An isoleucine on one of the target's helices marks the site, touched by both helices of a 65-residue minibinder. The target is a TonB C-terminal domain-containing protein from unclassified Acidobacteriota, possibly a single domain of it. All structures and changes in binding described here are computed, and none is confirmed by measurement.

Target sequence: MSIGYAQDAARKILKKVPVQYPLVLKTKGIGGTVRLKVFIKPDGSVRDTTVLGGSAILAESAQKSVSQWKFSPSSSETAMEISVLFDPAVKPEN

Starting binder: SRRYELQLLKELKRYIQSVFRSFKERRRRRGGGPTAMEIKMEREYKMMLRSVNEEIEEMERKIRS

Here is the predicted structure of the unmutated complex.
């Protein structure tokens, strides 16, 4: 997998929808890290994401997938930073 | 081959246009004035479109010669 993730809050990731690396971007060697702020509802679903940094063109793919993730429940809405790595050199396995 | 590279450039252009459209729609739904990050991202989209259009034109010239 050419995509990596980081977690910086108490909420645990219960379901990860794979982030898709658009083939045209990978073939052209366009990669990097996208940093997202993820707003997580009490039930664990994602309410919204915002881009904190990284390439605009990669951010769309990261946001689409992370918006479908599920996190552990909490008594209140929380936010956390998630980093998504797009590495064009990583083989498309699994 | 030059034709394969041209195909890739056109695919890249279509992808950039698609994500730029999504970016604009997301900003419209949020409302308010643009944030500093949104200004930077819009500039990046515009620069990428300019660059890919120039590359397509150059490749088309090479194929026709």
């Amino acid at each position: 997998m050419s995509i990596g993730y980081a977690q910086d809050a108490a909420r645990k990731i219960l379901k990860k929808v794979p982030v898709q690396y658009p083939l045209v971007l990978k073939t052209k060697g366009i990669g990097g890290t996208v940093r997202l702020k993820v707003f997580i509802k009490p039930d664990g679903s994602v309410r919204d994401t915002t881009v904190l940094g990284g390439s605009a063109i990669l951010a769309e793919s990261a946001q689409k997938s992370v918006s479908q993730w599920k996190f552990s429940p909490s008594s209140s809405e929380t936010a956390m930073e998630i980093s998504v790595l797009f590495d064009p050199a990583v083989k498309p396995e699994n | 081959s030059r034709r394969y590279e041209l195909q890739l450039l056109k695919e890249l252009k279509r992808y950039i246009q698609s994500v730029f459209r999504s970016f604009k729609e997301r900003r419209r739904r949020r409302g308010g004035g643009p944030t500093a990050m949104e200004i930077k991202m819009e500039r990046e989209y515009k620069m990428m479109l300019r660059s890919v259009n120039e590359e397509i034109e150059e490749m088309e010239r090479k194929i026709r010669s």

That isoleucine is the target's I57. The binder's first helix also meets target residues P22, V24, L25, T27, I30, E60 and Q63, while its second meets V51 and A56. Each candidate swaps binder residues in the incumbent, the best design so far, and is compared with it.

## Candidate 1: E11R

Binder E11, in the first helix, rests against target V24. In silico, E11R should lower affinity for the target. The arginine only grazes target L23 and V24, so the loss may reflect poorer packing, with no salt bridge to compensate. The starting design remains the incumbent.

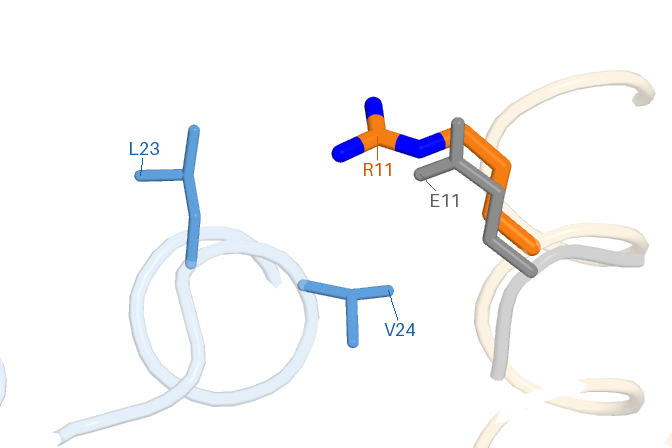
E11R beside target L23 and V24, with the old side chain gray, the new one orange and target residues blue. Only one of the repeated predictions is pictured each time, with dashes for its possible hydrogen bonds; the text goes by what most predictions agree on, which may be fewer bonds.

## Candidate 2: L9H/Y15V

In the first helix, binder L9 brushes target K28, and Y15 spans target P22, V24, L25 and I57. L9H/Y15V is predicted to improve binding. H9 stays peripheral, V15 keeps the contacts of Y15 except I57, and binder L8 leaves target T27. A compact side chain may fit this nonpolar patch more easily, though neither swap is tested alone. Both enter the incumbent.

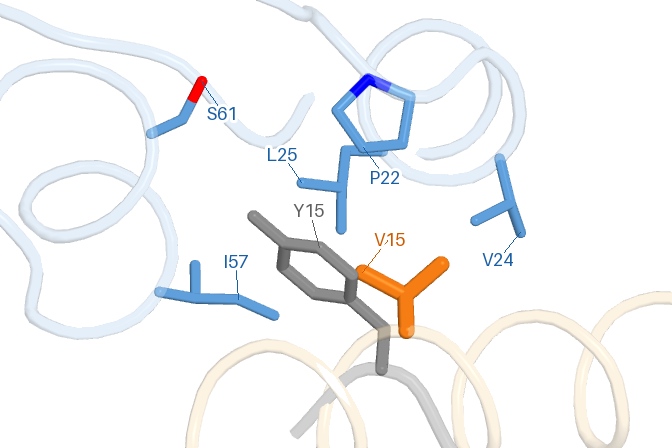
Y15V with target P22, V24, L25, I57 and S61.

## Candidate 3: M48L

Binder M48, in the second helix, lies against target I57. Compared with the incumbent, M48L is predicted to reduce affinity. Leucine is also hydrophobic but hardly reaches I57, which suggests that methionine's longer, flexible chain is needed to close the gap. M48 stays.

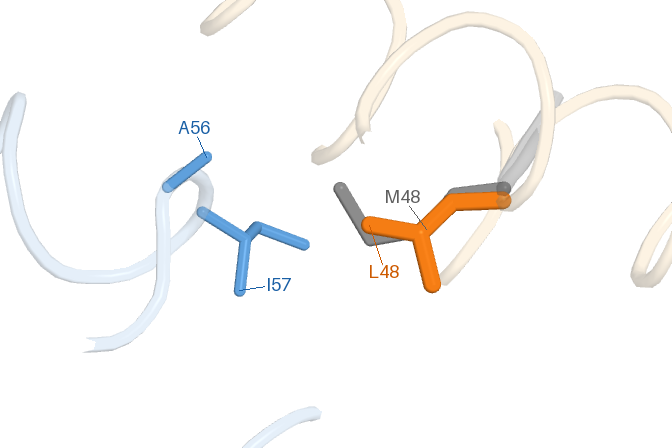
M48L near target A56 and I57.

## Candidate 4: M41Q

Binder M41, also in the second helix, covers target V51 and A56. Modelled in complex with the target, the M41Q variant is seemingly a weaker binder. Glutamine touches the same residues, so lost contacts do not explain the result. A polar amide may be costly to bury against these nonpolar side chains. M41 is retained.

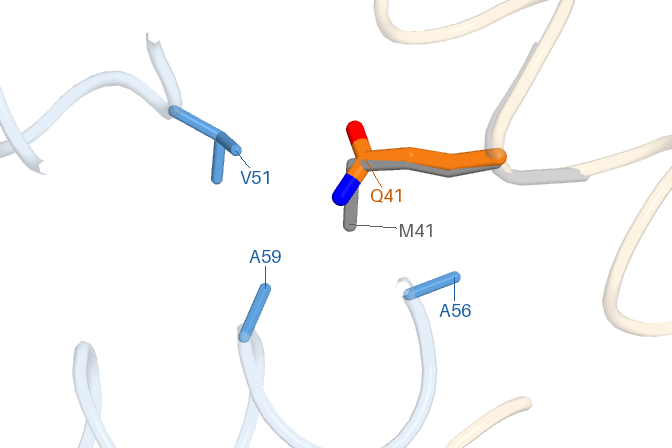
M41Q with target V51, A56 and A59.

## Candidate 5: Y45F

Binder Y45, in the second helix, contacts target A56 and hydrogen-bonds to its backbone. Introducing Y45F is expected to raise binding. Without the hydroxyl the bond disappears, but the ring now meets target I57 as well as A56, while binder L12 loses contact with target K28. Nonpolar packing appears to be worth more here than the hydrogen bond. F45 joins the incumbent.

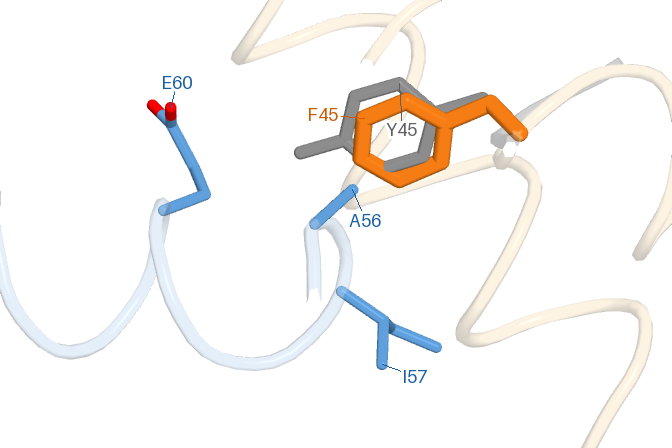
Y45F with target A56, I57 and E60.

## Candidate 6: S22R/F45Y

Binder S22, in the first helix, hydrogen-bonds to target E60 and K64, and F45 sits against target A56 and I57. The computed call for S22R/F45Y is that binding is sharply down. R22 touches E60 but loses the hydrogen bonds and brings a positive charge near K64. Y45 regains its backbone bond and gives up I57. The previous candidate implicates the tyrosine, and charge repulsion may add to the loss. Neither swap is kept.

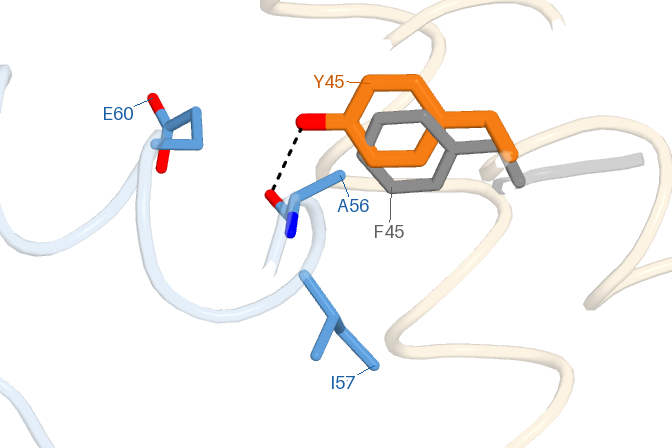
F45Y with target A56, I57 and E60.

## Candidate 7: E44I

Binder E44, in the second helix, touches target A56 and hydrogen-bonds to its backbone. In silico, E44I should greatly lower affinity. Isoleucine still contacts A56 but has no side-chain group that can make the bond. Since the swap stands alone, the glutamate clearly matters in the model, probably by satisfying a backbone NH. E44 stays.

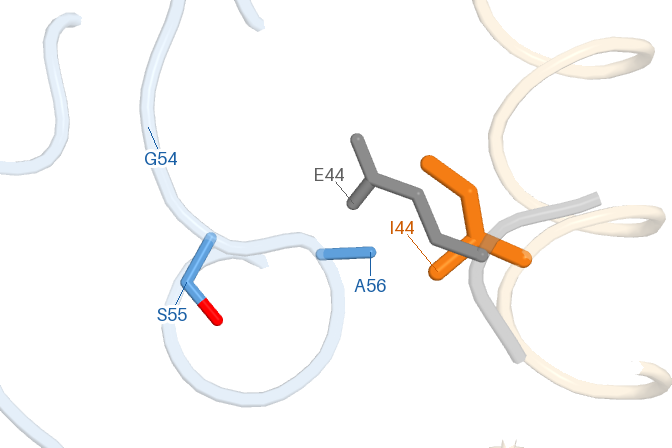
E44I beside target G54, S55 and A56.

## Candidate 8: V19A

Binder V19, in the first helix, sits against target I57 and E60. V19A is expected to improve binding. Alanine retains only the E60 contact, and binder R26 gains a hydrogen bond to target Q63. The smaller side chain may let the helix settle more favorably against the target. A19 is carried forward.

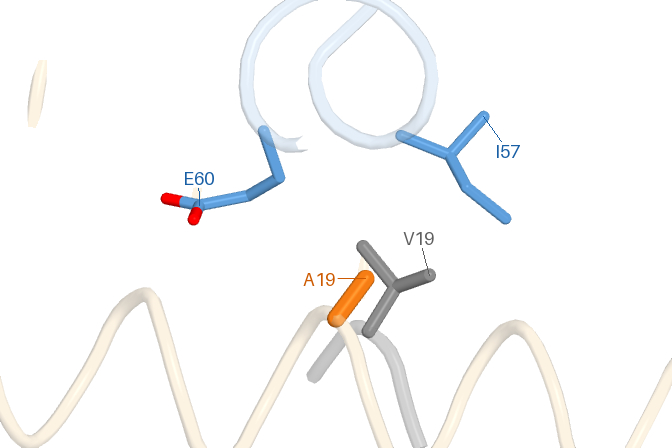
V19A with target I57 and E60.

## Candidate 9: L8I/I16V

In the first helix, binder L8 contacts target V24, and I16 contacts target I57. Relative to the incumbent, L8I/I16V is predicted to roughly preserve affinity. I8 only skims target V24 and K28, and V16 makes faint contact with I57. Both positions seem to tolerate looser packing, but the incumbent stands.

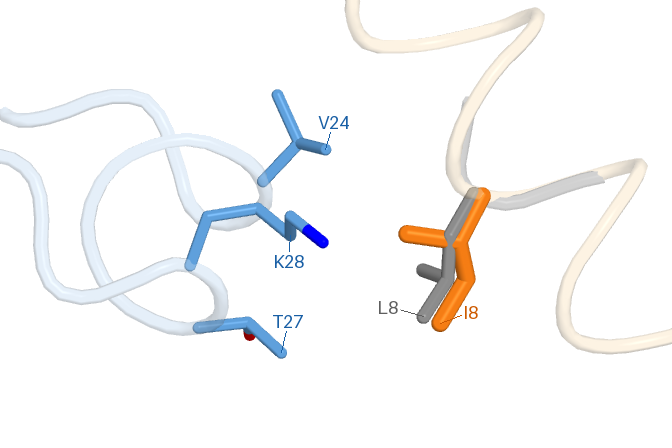
L8I near target V24, T27 and K28.

## Candidate 10: L8E

This swap puts a charge on binder position 8, where leucine rests on target V24. Modelled with the target, the L8E variant is seemingly no different as a binder. The glutamate lies along target K28 and forms a salt bridge with it, which may simply offset the lost V24 contact. L8 remains.

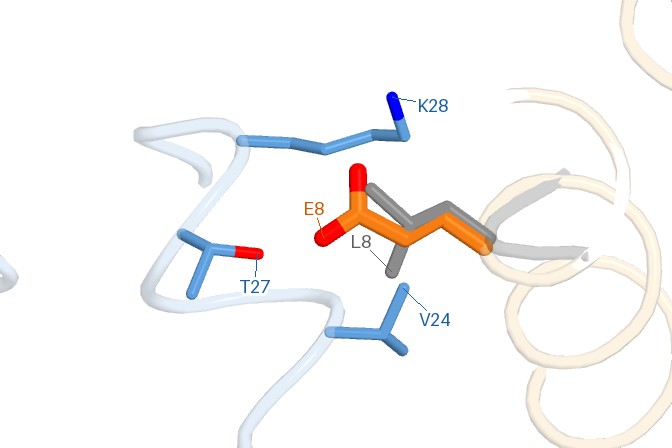
L8E near target V24, T27 and K28.

## Candidate 11: H9L/E11Q

Binder H9 lightly touches target K28, and E11 lies against target V24. Introducing H9L/E11Q is expected to leave binding intact. The contacts are unchanged. Position 11 seems not to need a negative charge, consistent with a packing explanation for E11R. The tolerated return of L9 also hints that Y15V drove the earlier gain, although the accompanying swap leaves this uncertain. The incumbent is unchanged.

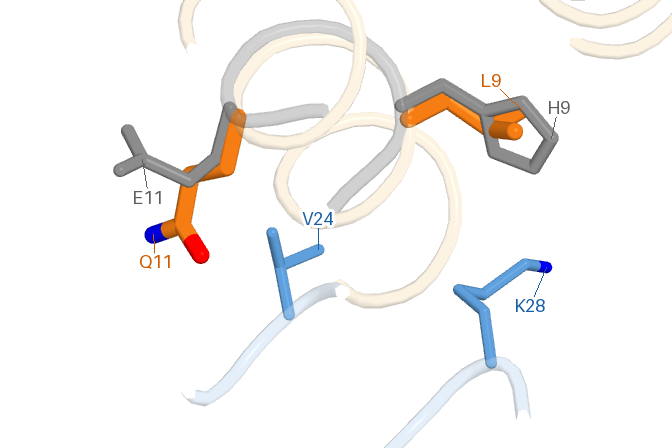
H9L/E11Q with target V24 and K28.

## Candidate 12: L12E/E44R

Binder L12, in the first helix, contacts target V24, while E44 holds the backbone of target A56. For L12E/E44R, the prediction is that binding is far down. E12 keeps V24 and forms a salt bridge with target K28, but R44 finds no stable partner, and the binder shifts.

Binder S18 gains a hydrogen bond to target E60, A19 moves from E60 to target I57, and I16 leaves I57. Binder R26 loses its salt bridge to E60 and touches target V51. Given E44I, losing the glutamate is a plausible cause, but L12E may contribute. Both swaps are dropped.

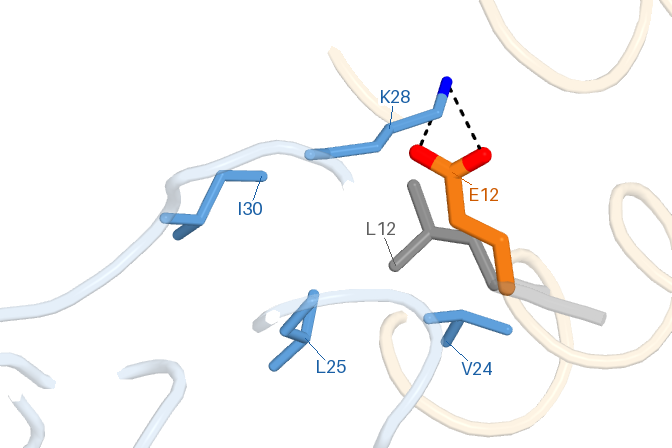
L12E with target V24, L25, K28 and I30.

## Candidate 13: R26Y/E44N

Binder R26, in the first helix, forms a salt bridge with target E60 and a hydrogen bond with target Q63, while E44 bonds to the target's A56 backbone. In silico, R26Y/E44N should lower affinity considerably. Y26 bonds instead to target D48 and the backbone of T49, and binder R30 loses its own bond to that backbone. N44 hardly touches A56, so a shorter, neutral polar group appears unable to stand in for glutamate. The two effects cannot be separated, and neither swap is adopted.

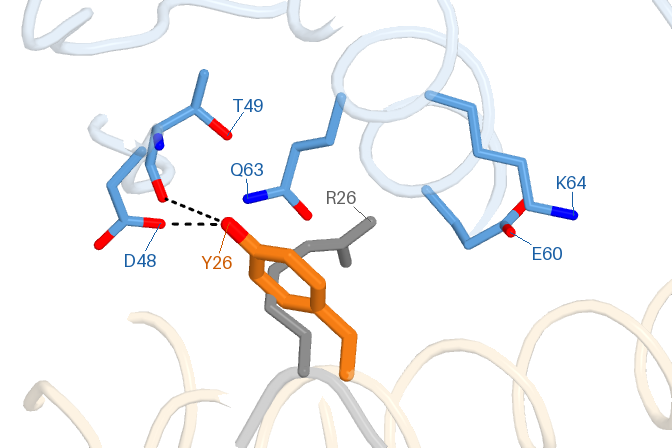
R26Y with target D48, T49, E60, Q63 and K64.

## Candidate 14: L12Y

This swap places an aromatic ring at binder position 12, where leucine meets target V24. L12Y makes little difference to computed binding. Tyrosine exchanges V24 for target L25, K28 and I30. There appears to be room for the ring, but the broader contact brings no predicted benefit. L12 stays.

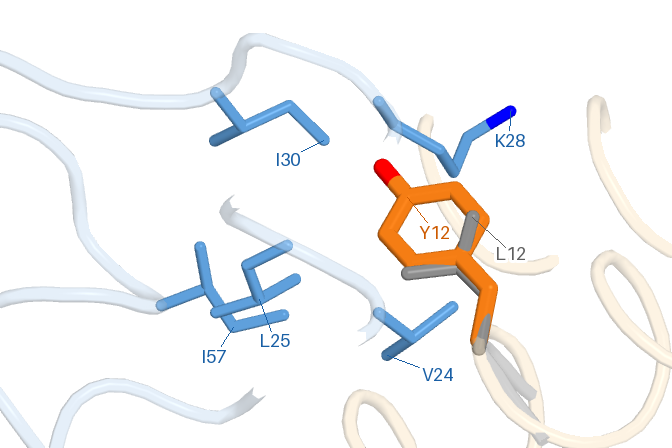
L12Y with target V24, L25, K28, I30 and I57.

## Candidate 15: S22D

In the current incumbent, binder S22 makes only glancing contact with target E60. Against that incumbent, S22D is predicted to leave affinity about the same. Aspartate sits loosely by target E60 and K64, and binder R26 loses its bond to target Q63. Attraction to the lysine may balance repulsion from the glutamate, and the Q63 bond seems dispensable by itself. S22 is retained.

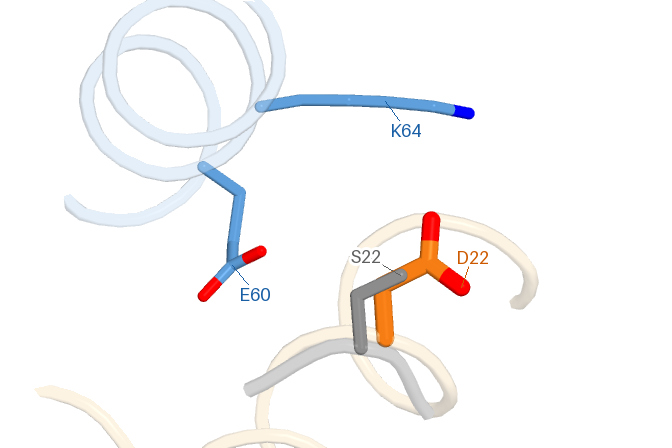
S22D near target E60 and K64.

## Candidate 16: I16F/R26H

Binder I16 lies against target I57, and R26 engages target E60 and Q63. In the modelled complex, the I16F/R26H variant is seemingly a weaker binder. F16 keeps the I57 contact. H26 abandons E60 and Q63 for a hydrogen bond to target D48, and binder R30 again loses the target's T49 backbone. Disruption of this polar network is a likely cause, though crowding by phenylalanine is not excluded. The incumbent stands.

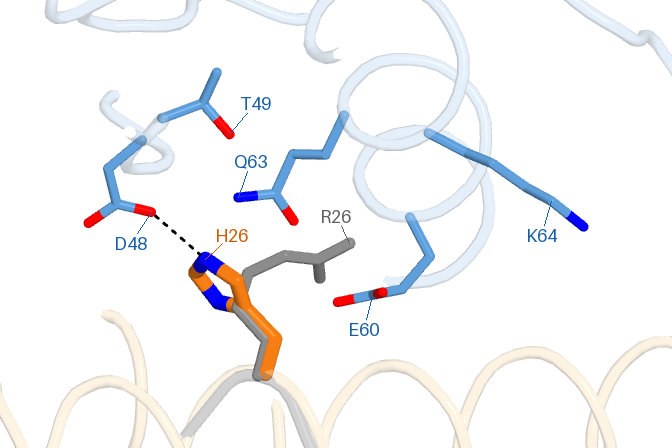
R26H with target D48, T49, E60, Q63 and K64.

## Final design

The best design carries L9H/Y15V/V19A/Y45F. It is predicted to bind far better than the starting design, and its interface is modelled with confidence.

Final binder: SRRYELQLHKELKRVIQSAFRSFKERRRRRGGGPTAMEIKMEREFKMMLRSVNEEIEEMERKIRS

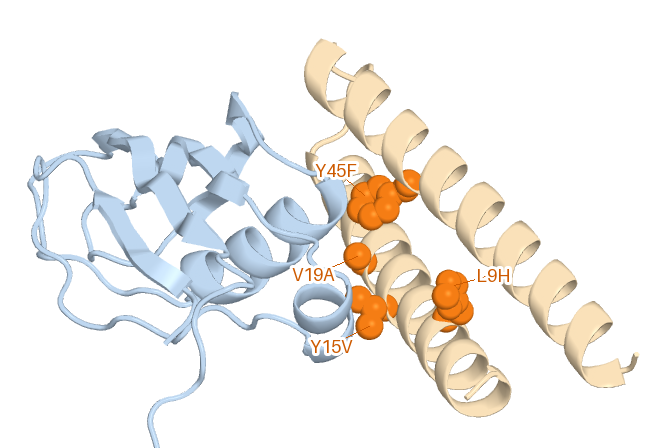
The final complex, with the target pale blue, the binder pale orange and side chains that differ from the start as orange spheres.

## What the target favors

The predictions favor a nonpolar surface over target V51, A56 and I57, with methionine at binder positions 41 and 48 and phenylalanine at 45, flanked by M37 and I16. Glutamine at 41, leucine at 48 and tyrosine at 45 each weaken predicted binding. On the first helix, small side chains are favored: alanine at 19 against target E60 and, less certainly, valine at 15 against target P22, V24 and L25.

Among polar contacts, the best supported is binder E44 on the target's A56 backbone, since every candidate that replaces it is predicted to bind far more weakly. Binder R26, paired with target E60, also looks worth keeping, along with R30 at target D48 and T49, although R26 is only ever changed alongside another residue.

Binder positions 8, 9, 12 and 22 accept some variation, but added contacts with target K28 bring no predicted gain. The predictions argue against arginine at 11 and, more tentatively, at 22, where it approaches target K64.